Scientist: The centre of this site is a tyrosine: an aromatic ring to pack against, with a hydroxyl that can hydrogen-bond. Greasy side chains surround it, and charged ones sit further out. The target is a globin-sensor domain-containing protein from Xanthobacteraceae, and the binder is a 63-residue minibinder.

Target sequence: MATPPDAETVSAPAAPLDFERLVAAVLPLDHYHRELEPLLPDLVRIVQLNDQLNGAFRRIADRAGFAEGGEVERKHLGDDAEAVHTFFEYVYFASPAFLSTVGEWPLGGVRG

Starting binder sequence: SKKASIRRKKKLLSSIRRDVLEIVREKLAKNASEEEARKIERRVQRRLDKVEKVLYLFFALAD

A model of the two together, with the target as the first chain:
Amino acid sequence: MATPPDAETVSAPAAPLDFERLVAAVLPLDHYHRELEPLLPDLVRIVQLNDQLNGAFRRIADRAGFAEGGEVERKHLGDDAEAVHTFFEYVYFASPAFLSTVGEWPLGGVRG
Amino acid sequence: SKKASIRRKKKLLSSIRRDVLEIVREKLAKNASEEEARKIERRVQRRLDKVEKVLYLFFALAD
């Protein structure tokens, strides 16, 4: 069953939810934590695989109107803020181990 | 409540760890011998153990 035509009338393409853009918009990867940018594909995959994170990010996108071109703001985290912050804290502190397995710039210990 | 929040955070961390290790194993299978992969995975697991210990302390102290 095709979606209703009114999805096209919002002037944004009726594209599927772009998790790469969504994860990058929700997590603070671009201004304060640029060393995490190489992990973005892996973070996207985790958000797609993990039911709790997938639901959280989809709800945030819905609150922001993200599929229709809205921007994610802090208020859109809502009740999902705990999951997002926990996810980011884990990724941030685990990143040296994670980066070292892919041969990218390590934050500690794997040079060579 | 605080206790419920700590339990939710710990449960979430366990599920994220599983997903991280799945990705790590996949990348190692493409890029390393079995012996190298086992060594690297053990190193990754030890680092994740340390990270989780620190985060669990933060959860308990965040009252």

Colleague: That tyrosine is the target's Tyr90. In the starting design, binder residues Leu13 and Ile16 on helix 1, and Val51, Glu52 and Leu55 on helix 2, all touch it. Every binder position we discuss up to 31 is on helix 1, and those from 44 on are on helix 2. Nobody has measured binding here: both the structures and the effects come from a prediction model.

Scientist: The starting design is the current lead, then. The first mutant is S5N/L12A/L13E. Ser5 hydrogen-bonds to the target's Glu82, Leu12 packs on Gln52, Leu53, Ala83 and Thr86, and Leu13 packs on Thr86 and Tyr90. What happens?

Colleague: Predicted binding is much weaker, so the lead stays. Asn5 has no steady contact, Ala12 keeps only Gln52, and Glu13 just grazes Thr86 and Tyr90. The whole binder shifts in its pose. Losing greasy surface at the centre is a likely reason, though the three mutations can't be separated.

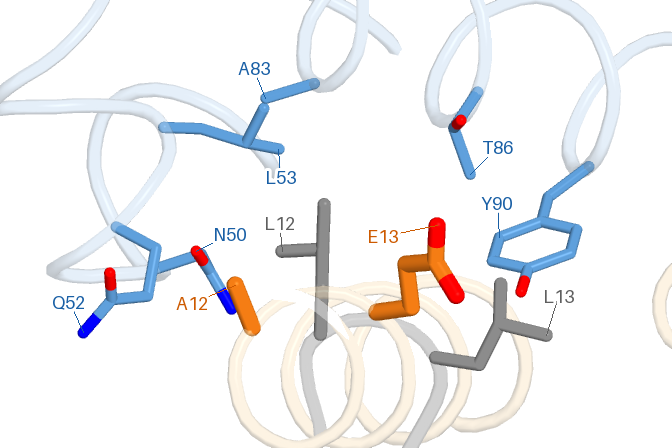
L12A and L13E in close-up, with old side chains gray, new ones orange, and the target's Asn50, Gln52, Leu53, Ala83, Thr86 and Tyr90 blue. Only one of the repeated predictions is pictured each time, with dashes for its possible hydrogen bonds; the text counts only contacts that most of the models share.

Scientist: What about larger greasy groups? L13F/L55F puts phenylalanine at Leu13 and at Leu55, which packs on the target's Glu89, Tyr90 and Phe93.

Colleague: This mutant, too, is predicted to weaken binding greatly. Phe13 keeps both of leucine's contacts, while Phe55 loses Phe93. Binder Arg47 gains packing on Pro96. One lost contact hardly explains so large a drop; perhaps the bulkier rings fit poorly.

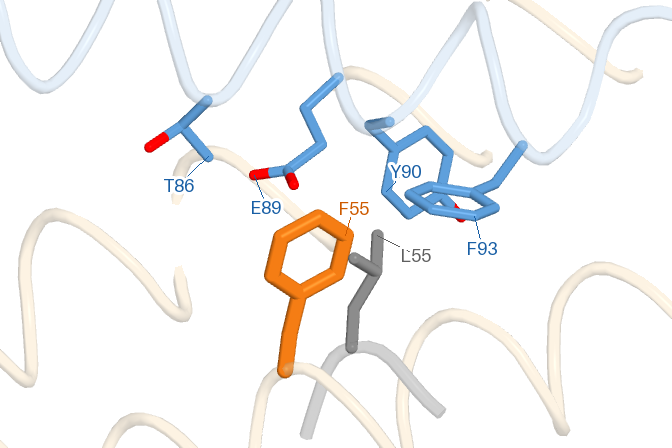
L55F in close-up, with the target's Thr86, Glu89, Tyr90 and Phe93.

Scientist: Still on the starting design, I23V/R47H trims one side chain and swaps another. Ile23 packs on the target's Arg45, Ile46 and Phe98; Arg47 only brushes Pro96.

Colleague: Predicted binding is stronger, and this mutant becomes the current lead. Val23 keeps only Arg45. His47, however, uses its side chain to hydrogen-bond to the backbone of Phe93, and packs on Ala94 and Ala97. A side chain that is both polar and flat may suit that spot, but the gain belongs to the pair.

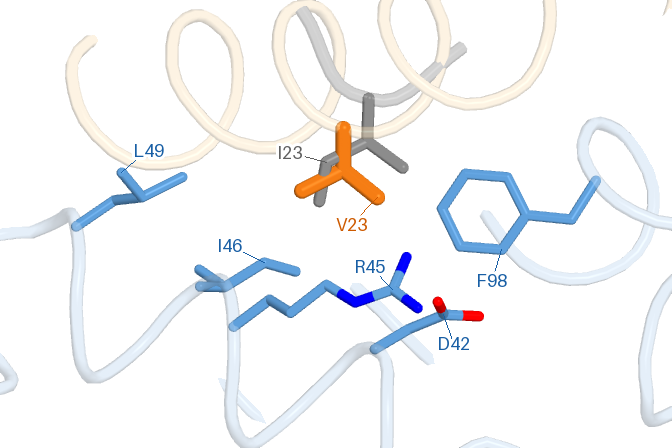
I23V in close-up, with the target's Asp42, Arg45, Ile46, Leu49 and Phe98.

Scientist: On that lead comes K9F/D19E/E52H/L55F. Lys9 packs on and forms a salt bridge with Glu82. Asp19 packs on Leu49 and Asn50 and hydrogen-bonds to Asn50. Glu52 packs on and hydrogen-bonds to Tyr90, and Leu55 still holds Glu89, Tyr90 and Phe93.

Colleague: It is predicted to weaken binding, so we keep the lead. Phe9 packs on Thr86 instead, and Glu19 adds Ile46 but drops the hydrogen bond to Asn50. His52 and Phe55 keep the old contacts. Losing the charge pairing with Glu82 may contribute.

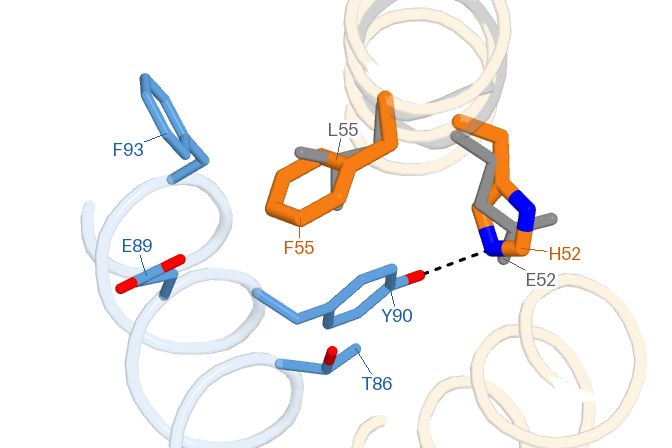
L55F and E52H in close-up, with the target's Thr86, Glu89, Tyr90 and Phe93.

Scientist: Next is I16L/R17H/D19N/N31R. Ile16 packs on Leu53, Phe87 and Tyr90. Arg17 grazes Tyr90, Asp19 has the contacts you just described, and Asn31 touches nothing steadily.

Colleague: Stronger predicted binding again, and all four mutations carry forward. Leu16 keeps Phe87 and Tyr90 but leaves Leu53. Asn19 keeps its hydrogen bond to Asn50 and now packs on Ile46. His17 grazes Tyr90, and Arg31 grazes Thr101. Elsewhere Lys9 loses its salt bridge with Glu82, so the contacts don't explain the gain.

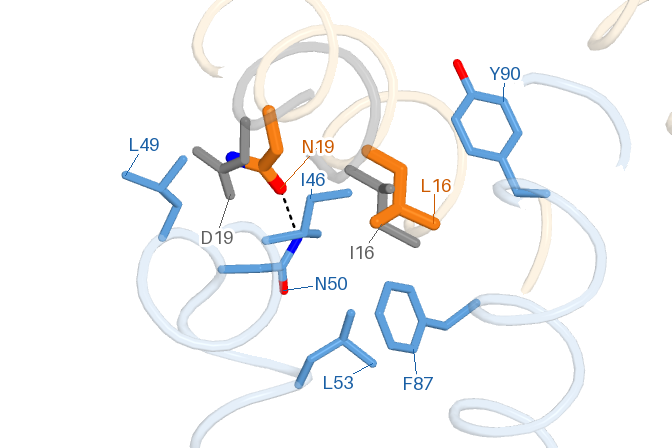
I16L and D19N in close-up, with the target's Ile46, Leu49, Asn50, Leu53, Phe87 and Tyr90.

Scientist: The new lead now takes K9M/N19Q/E22D/L28I. Lys9 packs on Glu82 and Thr86, Asn19 holds Ile46 and Asn50, Glu22 packs on Leu49, and Leu28 packs on Thr101.

Colleague: Predicted binding is far weaker, and the lead is unchanged. Gln19 makes the same contacts as Asn19, and Met9 packs on Glu82 and Ala83. Asp22 and Ile28 lose their steady contacts. The pose shifts, and binder Arg8 gives up its salt bridge with Glu82. Aspartate's shorter side chain may be part of it.

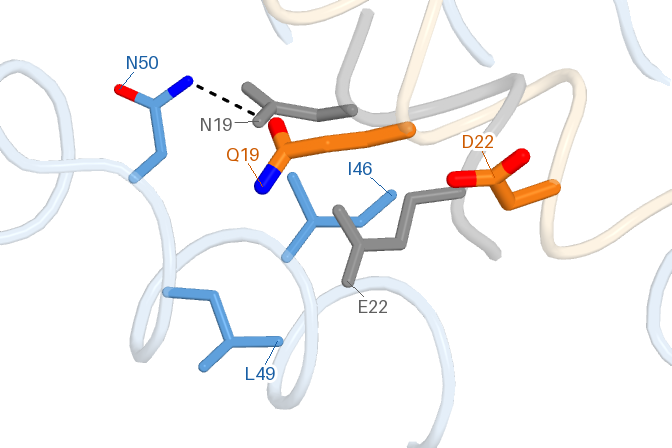
N19Q and E22D in close-up, with the target's Ile46, Leu49 and Asn50.

Scientist: How does K9E/L16Y/K27Q/F58Y do? Lys27 forms a salt bridge with Asp42 and packs on Thr101, Phe58 packs on Phe93, and Lys9 and Leu16 are as before.

Colleague: Badly: it is predicted to weaken binding by a wide margin, and the lead stands. The model can't settle on a way to dock this mutant, so there are no new contacts to read. Glu9 would bring negative charge near Glu82, a plausible problem among four changes.

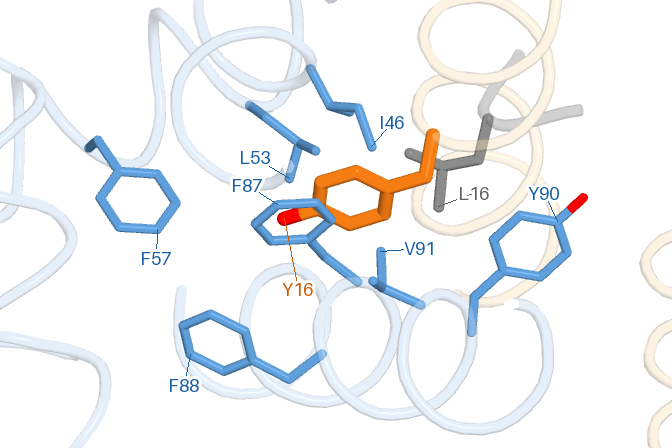
L16Y in close-up, the mutant laid onto the earlier design's pose, with the target's Ile46, Leu53, Phe57, Phe87, Phe88, Tyr90 and Val91.

Scientist: Then H17M/E26D/H47V/L55K. His17 grazes Tyr90, Glu26 forms a salt bridge with Arg45, His47 hydrogen-bonds to the Phe93 backbone and packs on Ala94 and Pro96, and Leu55 covers Glu89, Tyr90 and Phe93.

Colleague: A large predicted loss, so nothing is kept. Asp26 has no steady contact, Val47 packs on Pro96 and Ala97 without the hydrogen bond, and Lys55 only grazes Tyr90. Met17 does no more than His17 did. Putting a charge where leucine packs on aromatic rings is one likely cost.

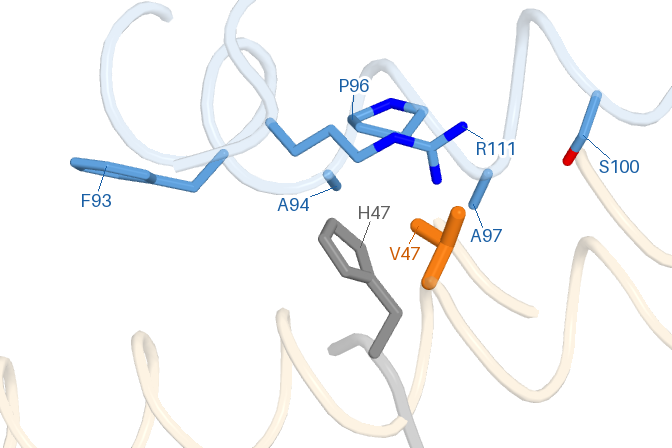
H47V in close-up, with the target's Phe93, Ala94, Pro96, Ala97, Ser100 and Arg111.

Scientist: L13F returns in L13F/S15H/E22K/V44K. In this lead Leu13 packs on Tyr90 alone. Ser15 hydrogen-bonds to Asn50, Glu22 packs on Leu49, and Val44 packs on Ala97.

Colleague: Predicted binding is much weaker, and the lead holds. Phe13 does pack on both Thr86 and Tyr90. But His15 only skims Asn50 and Gln52, Lys44 has no steady contact, and the pose shifts. Lys22 still packs on Leu49 but lies near Arg45, where like charges probably repel.

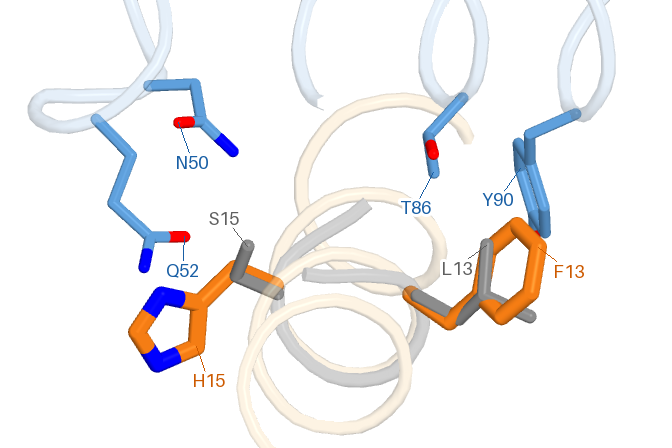
L13F and S15H in close-up, with the target's Asn50, Gln52, Thr86 and Tyr90.

Scientist: L12T/V23I/E52D reverses the earlier change at 23. Leu12 packs on Leu53, Ala83 and Thr86, Val23 on Arg45 and Phe98, and Glu52 packs on and hydrogen-bonds to Tyr90.

Colleague: This one is predicted to weaken binding, though less drastically than the last. The lead remains. Ile23 actually gains Ile46. Thr12 hydrogen-bonds to Gln52 but keeps only Thr86 of its packing, and Asp52 just grazes Tyr90. Threonine's smaller greasy surface may matter, but so may the other two mutations.

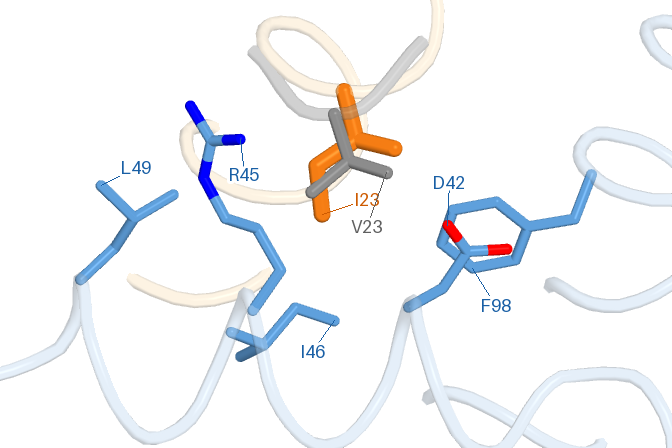
V23I in close-up, with the target's Asp42, Arg45, Ile46, Leu49 and Phe98.

Scientist: And L13F/R31E/H47Y? Leu13 packs on Tyr90, Arg31 grazes Thr101, and His47 has its hydrogen bond to the Phe93 backbone plus Ala94 and Pro96.

Colleague: Weaker predicted binding, so no change of lead. Tyr47 keeps everything histidine had and adds Trp105, and Phe13 adds Thr86. Against that, Glu31 has no steady contact and Glu52 loses Tyr90. The direct contacts at 13 and 47 look better, so they don't account for the result.

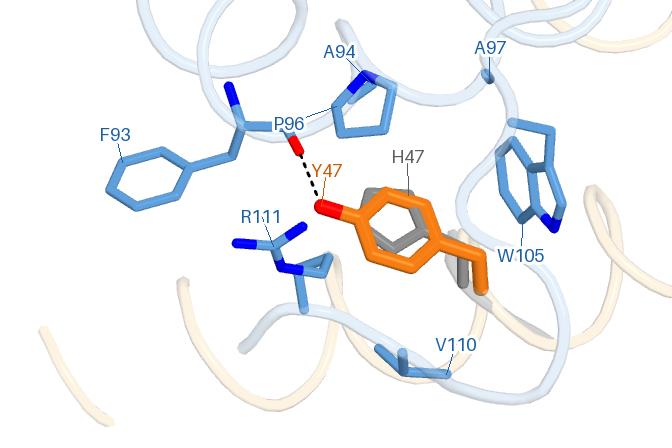
H47Y in close-up, with the target's Phe93, Ala94, Pro96, Ala97, Trp105, Val110 and Arg111.

Scientist: Consider H17W/E52F/L55H, three mutations around Tyr90. His17 grazes it, Glu52 packs on and hydrogen-bonds to it, and Leu55 packs on it along with Glu89 and Phe93.

Colleague: The model expects a large loss, and the lead stays put. Trp17 and Phe52 only graze Tyr90, and His55 packs on Tyr90 alone. Arg8 also loses its salt bridge with Glu82. Extra aromatic rings evidently don't guarantee packing; a poor fit is a possible reason.

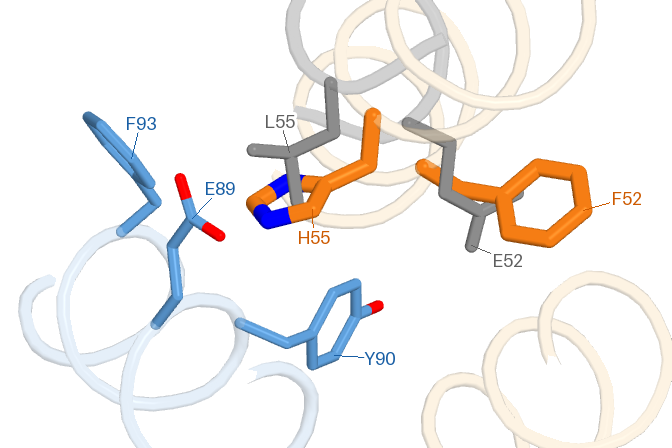
L55H and E52F in close-up, with the target's Glu89, Tyr90 and Phe93.

Scientist: V24S/R31Q is a smaller change. Val24 packs on Thr101, which Arg31 also grazes.

Colleague: Small, yet predicted binding is much weaker, and the lead is retained. Ser24 only brushes Phe98, and Gln31 grazes Thr101 and Val102. Further off, Glu52 loses Tyr90 and His47 loses Ala94. Serine offers less greasy surface than valine, which probably hurts.

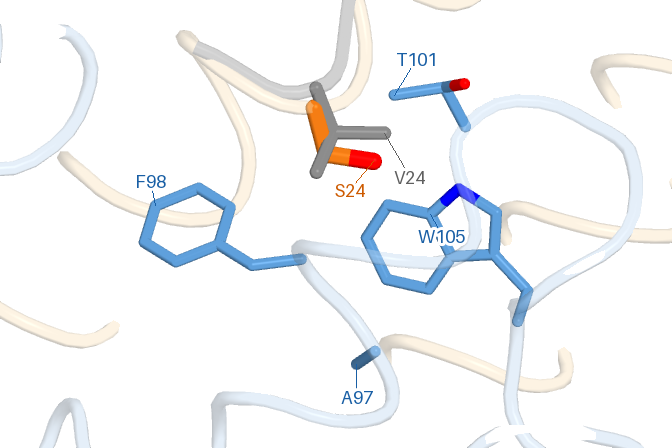
V24S in close-up, with the target's Ala97, Phe98, Thr101 and Trp105.

Scientist: Next, E22D/K27L/R31N/V51R. Glu22 packs on Leu49, Lys27 pairs with Asp42 and packs on Thr101, Arg31 grazes Thr101, and Val51 packs on Tyr90 and Phe93.

Colleague: It is predicted to weaken binding heavily; the lead survives. Leu27 keeps Thr101 but can't pair with Asp42, a likely cost. Arg51 keeps only Phe93, Asp22 merely grazes Leu49, and Asn31 brushes Arg111 and Gly112. At Glu82, Lys9 gains a salt bridge while Arg8 loses one.

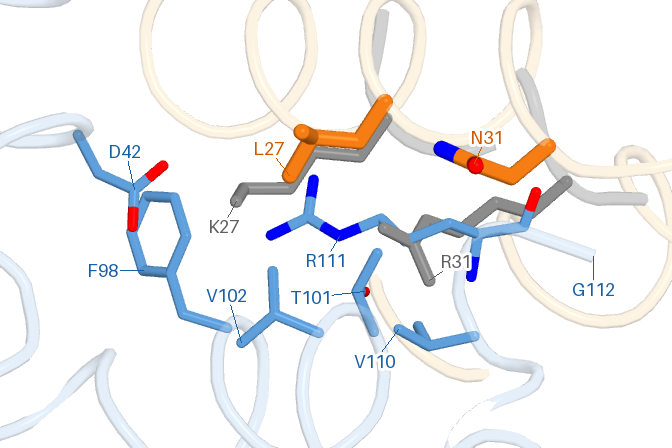
K27L and R31N in close-up, with the target's Asp42, Phe98, Thr101, Val102, Val110, Arg111 and Gly112.

Scientist: What of K9H/V20F/L55N? Lys9 packs on Glu82 and Thr86, Val20 on Tyr90 and Phe98, and Leu55 on Glu89, Tyr90 and Phe93.

Colleague: Predicted binding falls far below the lead's, so the lead is kept. His9 packs on and hydrogen-bonds to Thr86 but leaves Glu82. Phe20 swaps Phe98 for Ala94, and Asn55 only grazes Glu89. Replacing greasy leucine with a polar side chain is a likely factor.

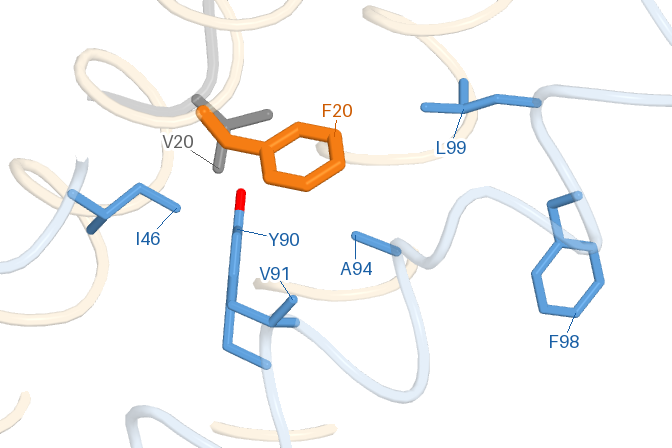
V20F in close-up, with the target's Ile46, Tyr90, Val91, Ala94, Phe98 and Leu99.

Scientist: Now L13A/E22Q/F58R. Leu13 packs on Tyr90, Glu22 on Leu49, and Phe58 on Phe93.

Colleague: Here predicted binding is stronger, and the mutant becomes the lead. Ala13 and Gln22 keep their predecessors' contacts. Arg58 still packs on Phe93, and adds a salt bridge with Glu89 and a hydrogen bond to Tyr32. That charge pairing probably helps, although Glu52 loses Tyr90 and the three mutations are untested apart.

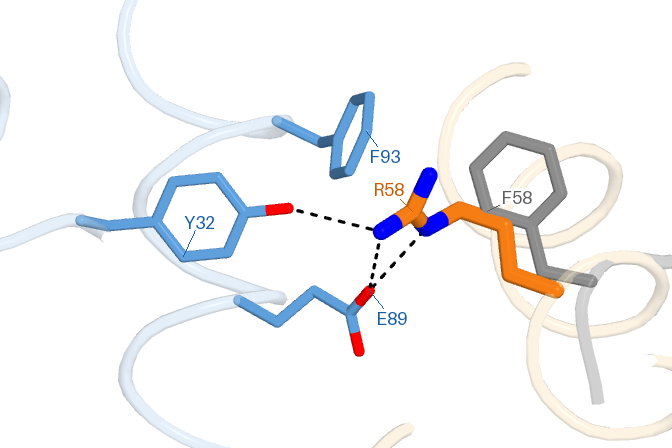
F58R in close-up, with the target's Tyr32, Glu89 and Phe93.

Scientist: Is that the best overall?

Colleague: Yes, no later mutant follows. It is predicted to bind far more strongly than the starting design.

Final binder sequence: SKKASIRRKKKLASSLHRNVLQVVREKLAKRASEEEARKIERRVQRHLDKVEKVLYLRFALAD

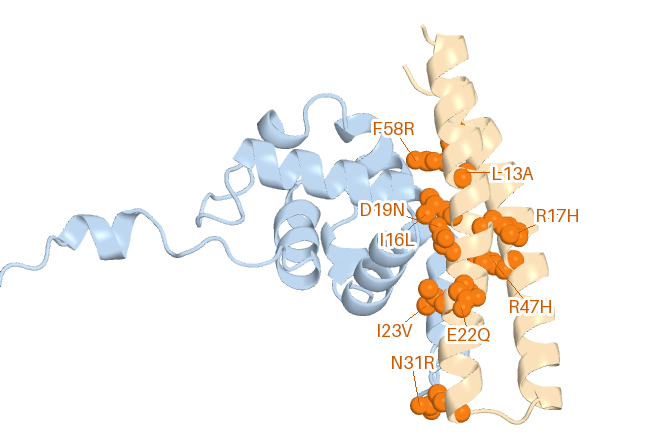
The whole final complex, with the target pale blue, the binder pale orange, and side chains that differ from the start shown as orange spheres.

Scientist: So what does this target want from a binder?

Colleague: The predictions favor a greasy core around Tyr90 and Phe93. Leucine at 55 looks important: phenylalanine, lysine, histidine and asparagine there all appear in weaker mutants. Valines at 20, 24, 44 and 51 and leucines at 12 and 16 also belong to this greasy surface. At 13, alanine is in the best design, while phenylalanine appears only in weaker mutants, so bulk isn't needed there.

Scientist: And the polar positions?

Colleague: They favor matched charges around the rim: Arg8 with Glu82, Glu26 with Arg45, Lys27 with Asp42, and Arg58 with Glu89. Ser15 and Asn19 both hydrogen-bond to Asn50, and His47 to the backbone of Phe93. At 22, glutamine does well, while aspartate and lysine appear only in weaker mutants. Glu52's hold on Tyr90 seems dispensable, since the best design lacks it.

Scientist: What should a designer avoid?

Colleague: Charged or polar side chains in the greasy core, lost or mismatched charges at the rim, and the assumption that a bigger ring packs better. Keep some doubt, too: every mutant combines mutations, so these are patterns, not proof for any single position.